User: I want to understand what makes a minibinder better against a pilus assembly protein from Phyllobacterium. The sequence may be one domain of it.
Target: MMFLLGIIVFGWSMNAMSSVRYALEETSRALQLKNSLSQNEVEALVREHVSQLRLQNISVSLAFDQPDGGFRMAHVTATYAFVVEIPLIDQYPVSYAASITVPMIAP
Starting binder, 69 residues: SPDEERYYRYMDELRERSDELARSGSRRDALRFKALVEEILEEVPDNEPNRELRSFAEMGRKIVNAILN

Co-folded model of the target and the binder:
């Protein structure tokens, strides 16, 4: 019984990872529509999409490549962590990074 | 991309096998889940694009080994 809780927590972890990737996709769409979003605004949007998840140490960064031909690539990266607790066995801290790259019209 | 397709395929397989194991609690399903995480760690390169998937498989391996012991 207790050991099976580990596999249920594993499933929750998969859902959390999927939610972060979805948040990155939605935030990147907003960034493409409003070319002036700052790193703080991008982070706020990502945090809003995942607010119900109890993620630890979430950090969002926004970086741009050098413009080329009126366009530049935007790189949005989220790093986050959570602790997988399996009763009477272990706490397993995991950290992940997810990223998305989207083209933008250079300002 | 081939890495992106492999990522989603393995994530789908992991979800399916973990759901089956959670429902049954059986040794057979635990061994099937173990076989999958070991396949991922063998087949998927240890590099930056695949770090997330491999880290998840390593966690899954620890969990299923605890279940089997």
């Amino acid at each position: 019984m207790m050991f099976l809780l580990g596999i249920i927590v594993f499933g929750w972890s998969m859902n959390a990872m999927s939610s972060v990737r979805y948040a990155l996709e939605e935030t990147s769409r907003a960034l493409q529509l409003k070319n002036s979003l700052s790193q703080n605004e991008v982070e706020a949007l990502v945090r809003e999409h995942v607010s119900q998840l109890r993620l630890q140490n979430i950090s969002v960064s926004l970086a741009f490549d050098q413009p080329d031909g009126g366009f530049r690539m935007a790189h949005v990266t989220a790093t986050y962590a959570f602790v997988v607790e399996i009763p009477l066995i272990d706490q397993y801290p995991v950290s992940y990074a997810a990223s998305i790259t989207v083209p933008m019209i250079a300002p | 991309s081939p890495d992106e397709e492999r990522y989603y395929r393995y994530m789908d397989e992991l979800r399916e096998r973990s759901d089956e194991l959670a429902r049954s609690g059986s040794r057979r399903d635990a061994l099937r889940f173990k076989a999958l995480v070991e396949e991922i760690l063998e087949e998927v390169p240890d590099n930056e694009p695949n770090r997330e998937l491999r880290s998840f498989a390593e966690m899954g391996r620890k969990i299923v080994n605890a279940i089997l012991n």
How does the binder sit?

Model: Everything here, poses and outcomes alike, is computed from modelled structures, and nothing has been measured. In the model, helices 1 and 3 carry most of the contacts. They lie along a greasy target helix (F3, G6, I7, F10, M14, M17) and reach strand residues such as V84, I86, I89, Y92 and Y96. Binder M11, L14, L21, F33, F56, M59, I63 and I67 supply the nonpolar surface. Near the target's R21, binder Y7 makes a hydrogen bond and E52 a salt bridge. This design is the first baseline.

User: Start with M11A and L14I on helix 1 plus F56L on helix 3. What happens?

Model: M11A+L14I+F56L scores level with the baseline, so the starting design stays. A11 keeps only a slight touch on the target's M14, where M11 covered M14 and M17. I14 holds M14 and adds F10. L56 keeps F10, M14 and M17 but gives up S13 and Y96. Perhaps the nonpolar character kept at 14 and 56 offsets the lost bulk, though the three changes can't be separated.

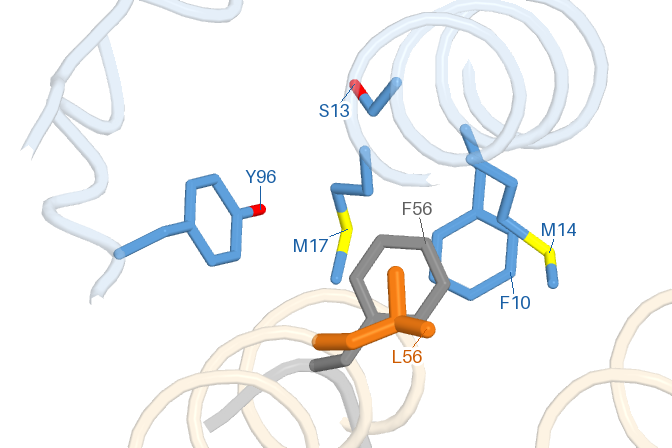
F56L beside the target's F10, S13, M14, M17 and Y96, with the old side chain gray, the new one orange and the target blue. In every panel, a dashed line is a polar contact in that particular model; the text goes by what most predictions agree on, which may be fewer bonds.

User: Next, two helix 3 substitutions on that same baseline: E52D, one carbon shorter, and I67N.

Model: The mutant is less likely to bind, by the model, and is dropped. E52 touches the target's M17 and Y96 and pairs with R21; I67 rests against F3. The prediction doesn't settle on a placement for the mutant, so its new contacts can't be read. One plausible reason is that polar N67 suits greasy F3 poorly, but E52D could share the blame.

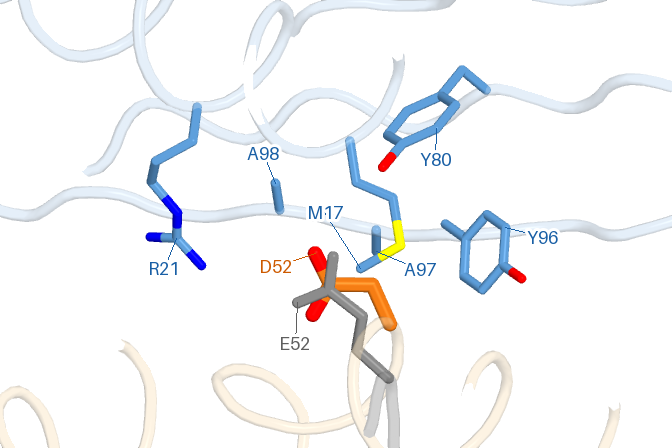
E52D near the target's M17, R21, Y80, Y96, A97 and A98.

User: What about adding hydroxyl-bearing rings, S18Y on helix 1 and F56Y on helix 3?

Model: Computed binding goes down sharply, and the baseline is unchanged. S18 is a small residue against the target's I7 and F10, while F56 sits among F10, S13, M14, M17 and Y96. With both tyrosines, the binder has no dependable modelled position. A likely problem is size at 18 and an added polar group at 56; which matters more is unknown.

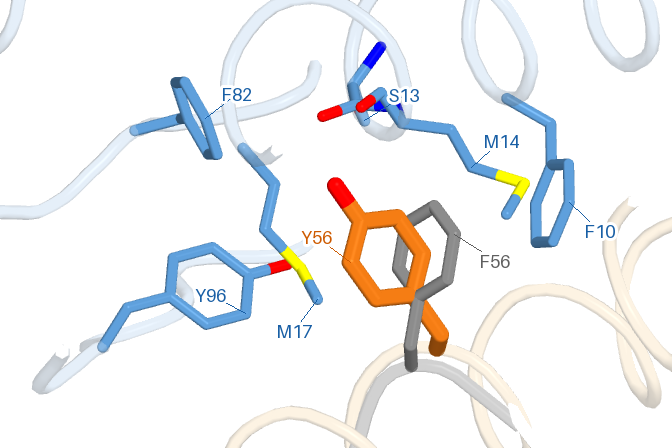
F56Y and the target's F10, S13, M14, M17, F82 and Y96.

User: Now a single substitution, Y7F on helix 1, which just removes a hydroxyl.

Model: No real change is predicted, and Y7 stays in the baseline. Y7 hydrogen-bonds to the target's R21 and lies against it. F7 can't make that bond, but it still covers R21 and adds M17. Neighbouring Y8 also moves onto R21 and bonds to the target's E25, which may make up for the loss.

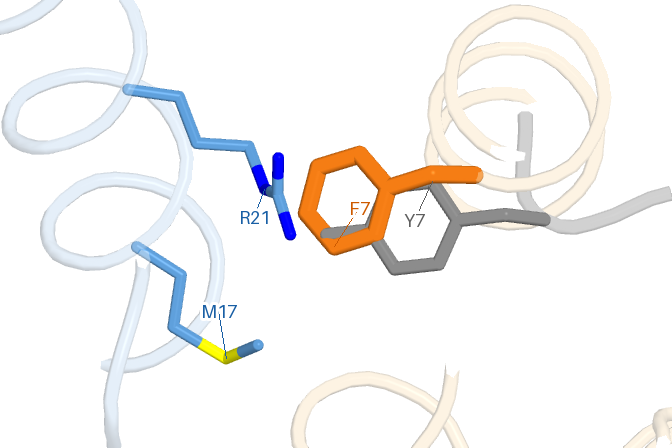
Y7F beside the target's M17 and R21.

User: Try S18G on helix 1 with E52V on helix 3, so a charge goes.

Model: It comes out even with the baseline in the prediction, so neither substitution is kept. G18 only grazes the target's I7 and loses F10. V52 keeps M17 and Y96 but can't form the salt bridge to R21, and Y7's hydrogen bond to R21 disappears too. The pair suggests that the salt bridge isn't essential here, though one substitution could be masking the other.

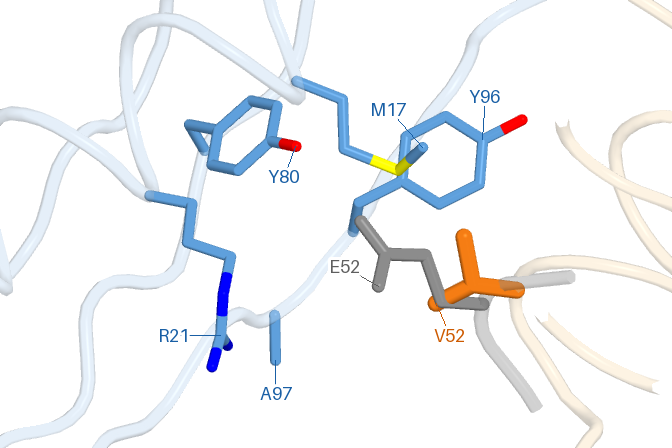
E52V with the target's M17, R21, Y80, Y96 and A97.

User: And R15V+L21E on helix 1 with K62R on helix 3?

Model: This mutant scores far below the baseline and is rejected. R15 touches the target's M14 and hydrogen-bonds to N15, L21 covers I7, and K62 lies on Y92. No reliable arrangement emerges for the replacements. A charge at 21, facing nonpolar I7, is a reasonable suspect, but the trio doesn't isolate it.

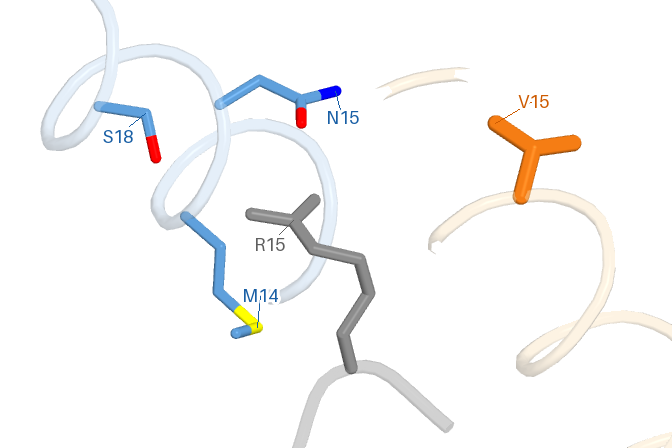
R15V, laid onto the earlier design's pose, near the target's M14, N15 and S18.

User: A66E alone, then, toward the end of helix 3.

Model: The model sees no meaningful difference, and A66 remains. A66 touches the target's I89; the longer E66 keeps I89 and reaches F3 as well. The extra contact doesn't raise predicted binding, possibly because the charge gains no partner among these nonpolar residues.

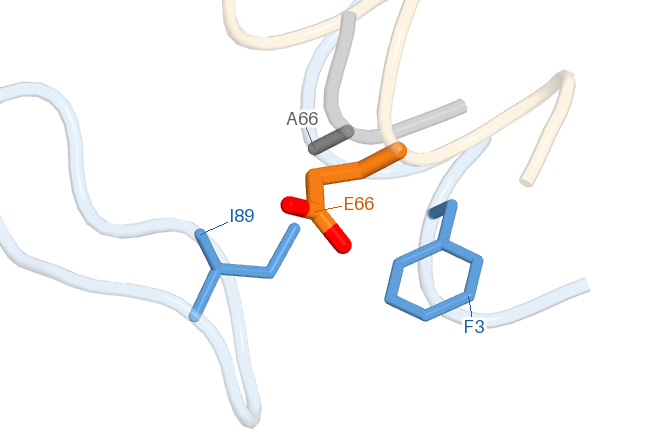
A66E beside the target's F3 and I89.

User: Next, L14Q on helix 1 and I67V on helix 3.

Model: The pair is predicted to weaken binding greatly, so the starting design holds. L14 packs against the target's M14, and I67 against F3. The mutant's own contacts can't be trusted, because its docking is unresolved. Polar Q14 in a nonpolar spot is the likelier culprit, since I67V is a mild trim, but that is inference.

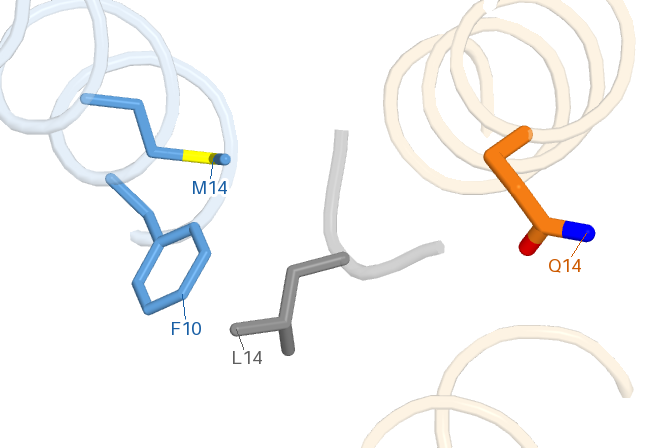
L14Q, laid onto the earlier design's pose, near the target's F10 and M14.

User: Does reversing a charge matter? K62E, by itself, on helix 3.

Model: Barely, if at all: K62E scores about the same as the baseline and isn't adopted. K62 lies on the target's Y92, and E62 keeps that contact while adding I89. Both side chains can lay their carbon chain on these residues, which may be why the sign of the charge matters little.

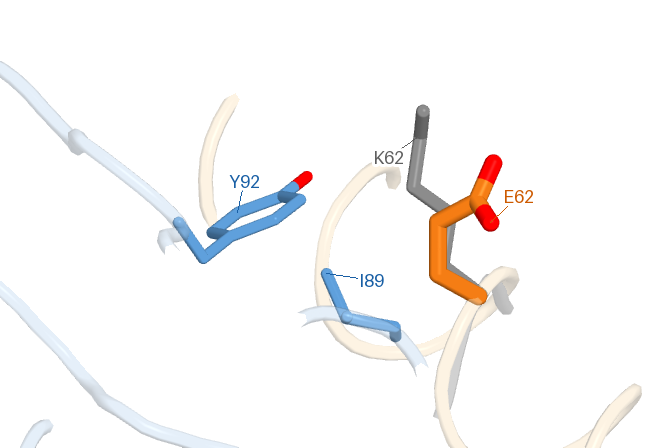
K62E with the target's I89 and Y92.

User: Now three together: Y7F on helix 1, with E52A and A66H on helix 3.

Model: This one comes out ahead in the prediction, and Y7F+E52A+A66H becomes the new baseline. F7 leaves the target's R21 for Y96. A52 gives up M17 and the R21 salt bridge but keeps Y96. H66 holds I89 and adds F3. Elsewhere, Y8 covers R21, L21 reaches L4 and F56 reaches V94, while S18 loses I7. Less polar surface near Y96 may help. Y7F alone made no difference, and the other two substitutions aren't isolated.

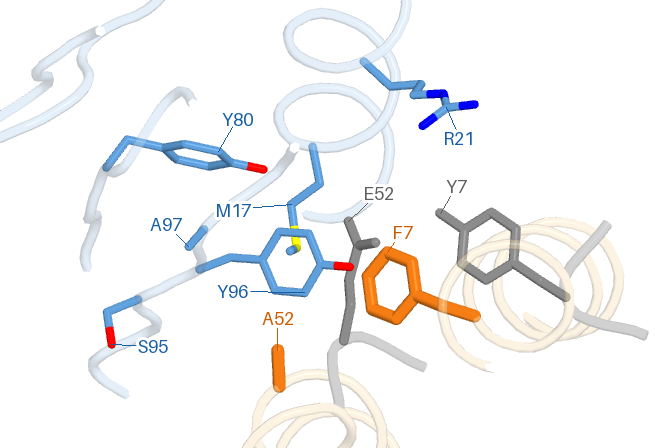
E52A and Y7F near the target's M17, R21, Y80, S95, Y96 and A97.

User: On that new baseline, R15Q on helix 1 and I67M on helix 3?

Model: The mutant scores below the baseline, so R15 and I67 stay. R15 lies on the target's M14 and hydrogen-bonds to N15. Q15 instead bonds to the backbone of G11 and no longer covers M14. M67 keeps F3 and I7, while L21 loses L4. The lost nonpolar contact at 15 may contribute, but the pair leaves that open.

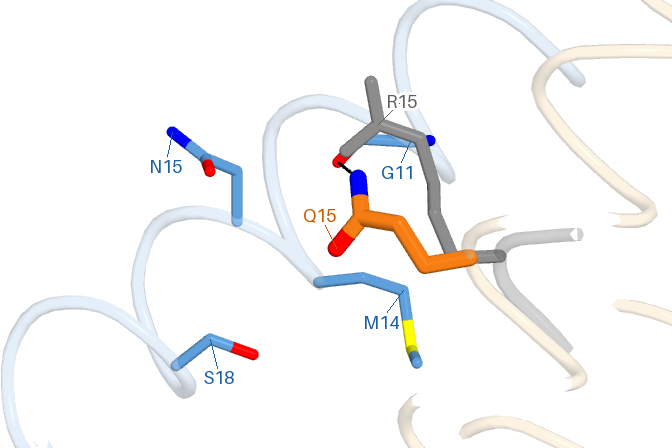
R15Q beside the target's G11, M14, N15 and S18.

User: Then E4S on helix 1, with A52V and G60F on helix 3, which adds bulk.

Model: Computed binding falls a long way, and the baseline stands. E4's faint touch on the target's S99 vanishes. V52 keeps Y96 and gains M17 and V94, and F60 covers F3, G6, I7 and F10 where G60 only brushed F10. Yet the binder shifts: F7 loses Y96, and M11 and L14 both lose M14. The bulk of F60 may force that shift, so new contacts come at the cost of old ones.

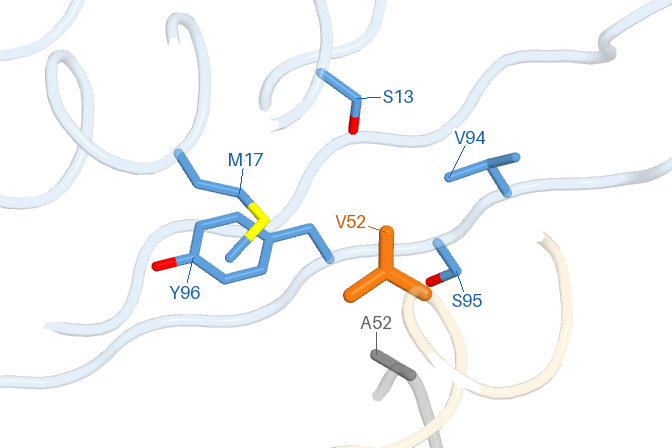
A52V with the target's S13, M17, V94, S95 and Y96.

User: What do R15K on helix 1 and K62E on helix 3 do together?

Model: They are predicted to strengthen binding, and both join the baseline. K15 gives up R15's hydrogen bond to the target's N15 but keeps M14 and adds G11. E62 keeps I89 and loses K62's salt bridge with D90. I67 also gains L4. The contacts don't clearly explain the gain. K62E alone was neutral on the starting design, but R15K hasn't been tested by itself.

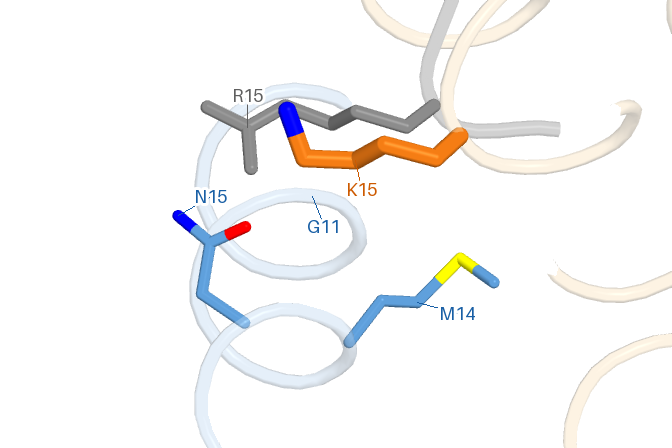
R15K near the target's G11, M14 and N15.

User: Y8E and S18E on helix 1, plus F33L on helix 2?

Model: The mutant is much less likely to bind, by the model, and nothing carries over. Y8 covers the target's R21 and hydrogen-bonds to Y96; E8 holds neither. E18 trades F10 for I7 and M14. L33 loses the contacts F33 made with I7 and F10. Two new charges and a lost ring are all plausible causes, with no way to rank them.

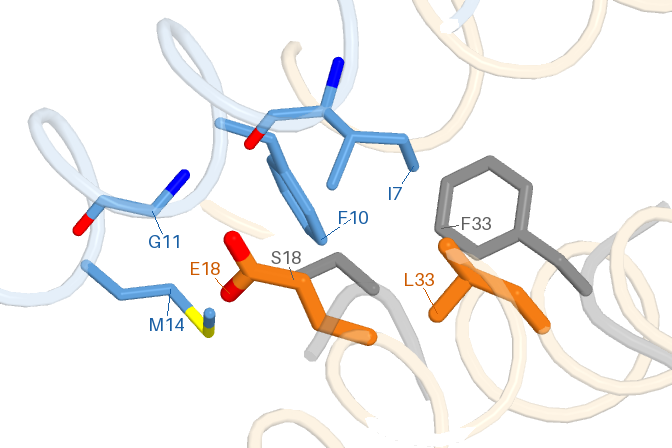
S18E and F33L beside the target's I7, F10, G11 and M14.

User: F7G and A22I on helix 1, with F33V on helix 2?

Model: Predicted binding drops heavily, and the baseline keeps all three residues. F7 sits on the target's M17 and Y96, F33 on I7 and F10, and A22 just grazes I7 and I8. The mutant has no pose firm enough to read. Removing two aromatic rings probably costs nonpolar contact, though A22I may also crowd the helix.

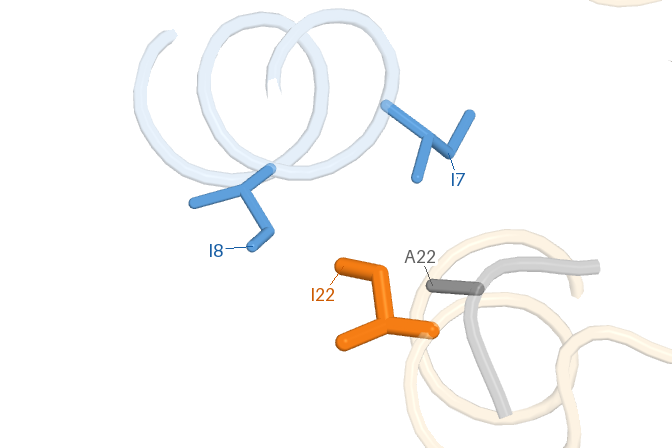
A22I with the target's I7 and I8.

User: One small step: S55T on helix 3.

Model: S55T scores above the baseline and is carried forward. S55 has no lasting contact with the target, whereas T55 lightly touches Y92, P93 and V94, and Y8 now packs against Y96. Threonine's extra methyl group plausibly suits this nonpolar edge. Being a lone substitution, it earns the predicted gain itself.

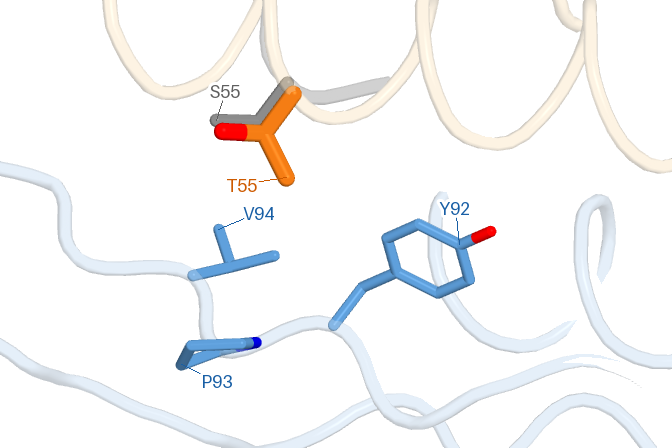
S55T near the target's Y92, P93 and V94.

User: Last, E4M on helix 1 with F56W and M59L on helix 3.

Model: It falls far behind in the prediction, so the S55T design remains. E4 now forms a salt bridge with the target's R21, which M4 can't make. F56 fills a pocket of F10, S13, M14, M17, F82 and V94, and M59 covers F10, V84, I86 and Y92. Where the mutant would sit is unclear. The lost charge pair and the larger W56 are both possible reasons.

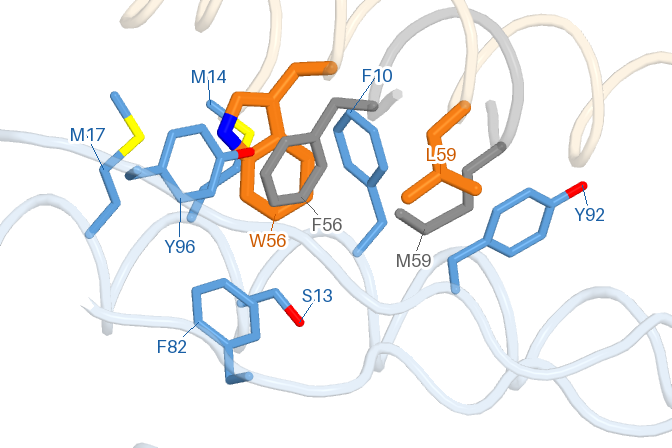
F56W and M59L beside the target's F10, S13, M14, M17, F82, Y92 and Y96.

User: So which design finishes best, and what does this target want?

Model: The best is the start plus Y7F, E52A, A66H, R15K, K62E and S55T, which is predicted to bind far better than the starting design.
Final binder: SPDEERFYRYMDELKERSDELARSGSRRDALRFKALVEEILEEVPDNEPNRALRTFAEMGREIVNHILN

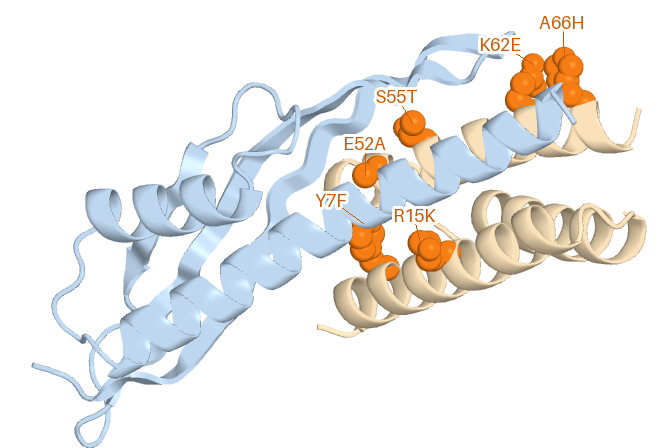
The whole complex, target pale blue and binder pale orange, with the side chains that differ from the start as orange spheres.

User: And the lessons, position by position?

Model: The predictions favor a nonpolar core. M11, L14, L21, F56, M59, I63 and I67 cover the target's greasy helix and nearby strands, with F33 adding a ring from helix 2. Keep 14 and 21 nonpolar: the mutants carrying Q14 or E21 fare badly, though always in company. At 56, F is the safest choice; L is tolerated in one combination, while the mutants with Y or W do much worse.

Position 18 seems to want something small, as the mutants with Y or E there fall far behind, while G passes in a neutral pair. Near the target's Y96, F7 and A52 work within a winning trio, so the original salt bridge from E52 is dispensable. Y8 and E4 still serve R21, and the mutants that replace them lose heavily, again alongside other changes.

At the edges, chemistry is freer. K15 and H66 sit in winning combinations, E62 is neutral alone, and T55 is the one gain pinned to a single substitution. Avoid polar groups facing the core, and be wary of bulk that moves the binder: G60F comes with more contacts of its own, yet its mutant is predicted to bind far worse.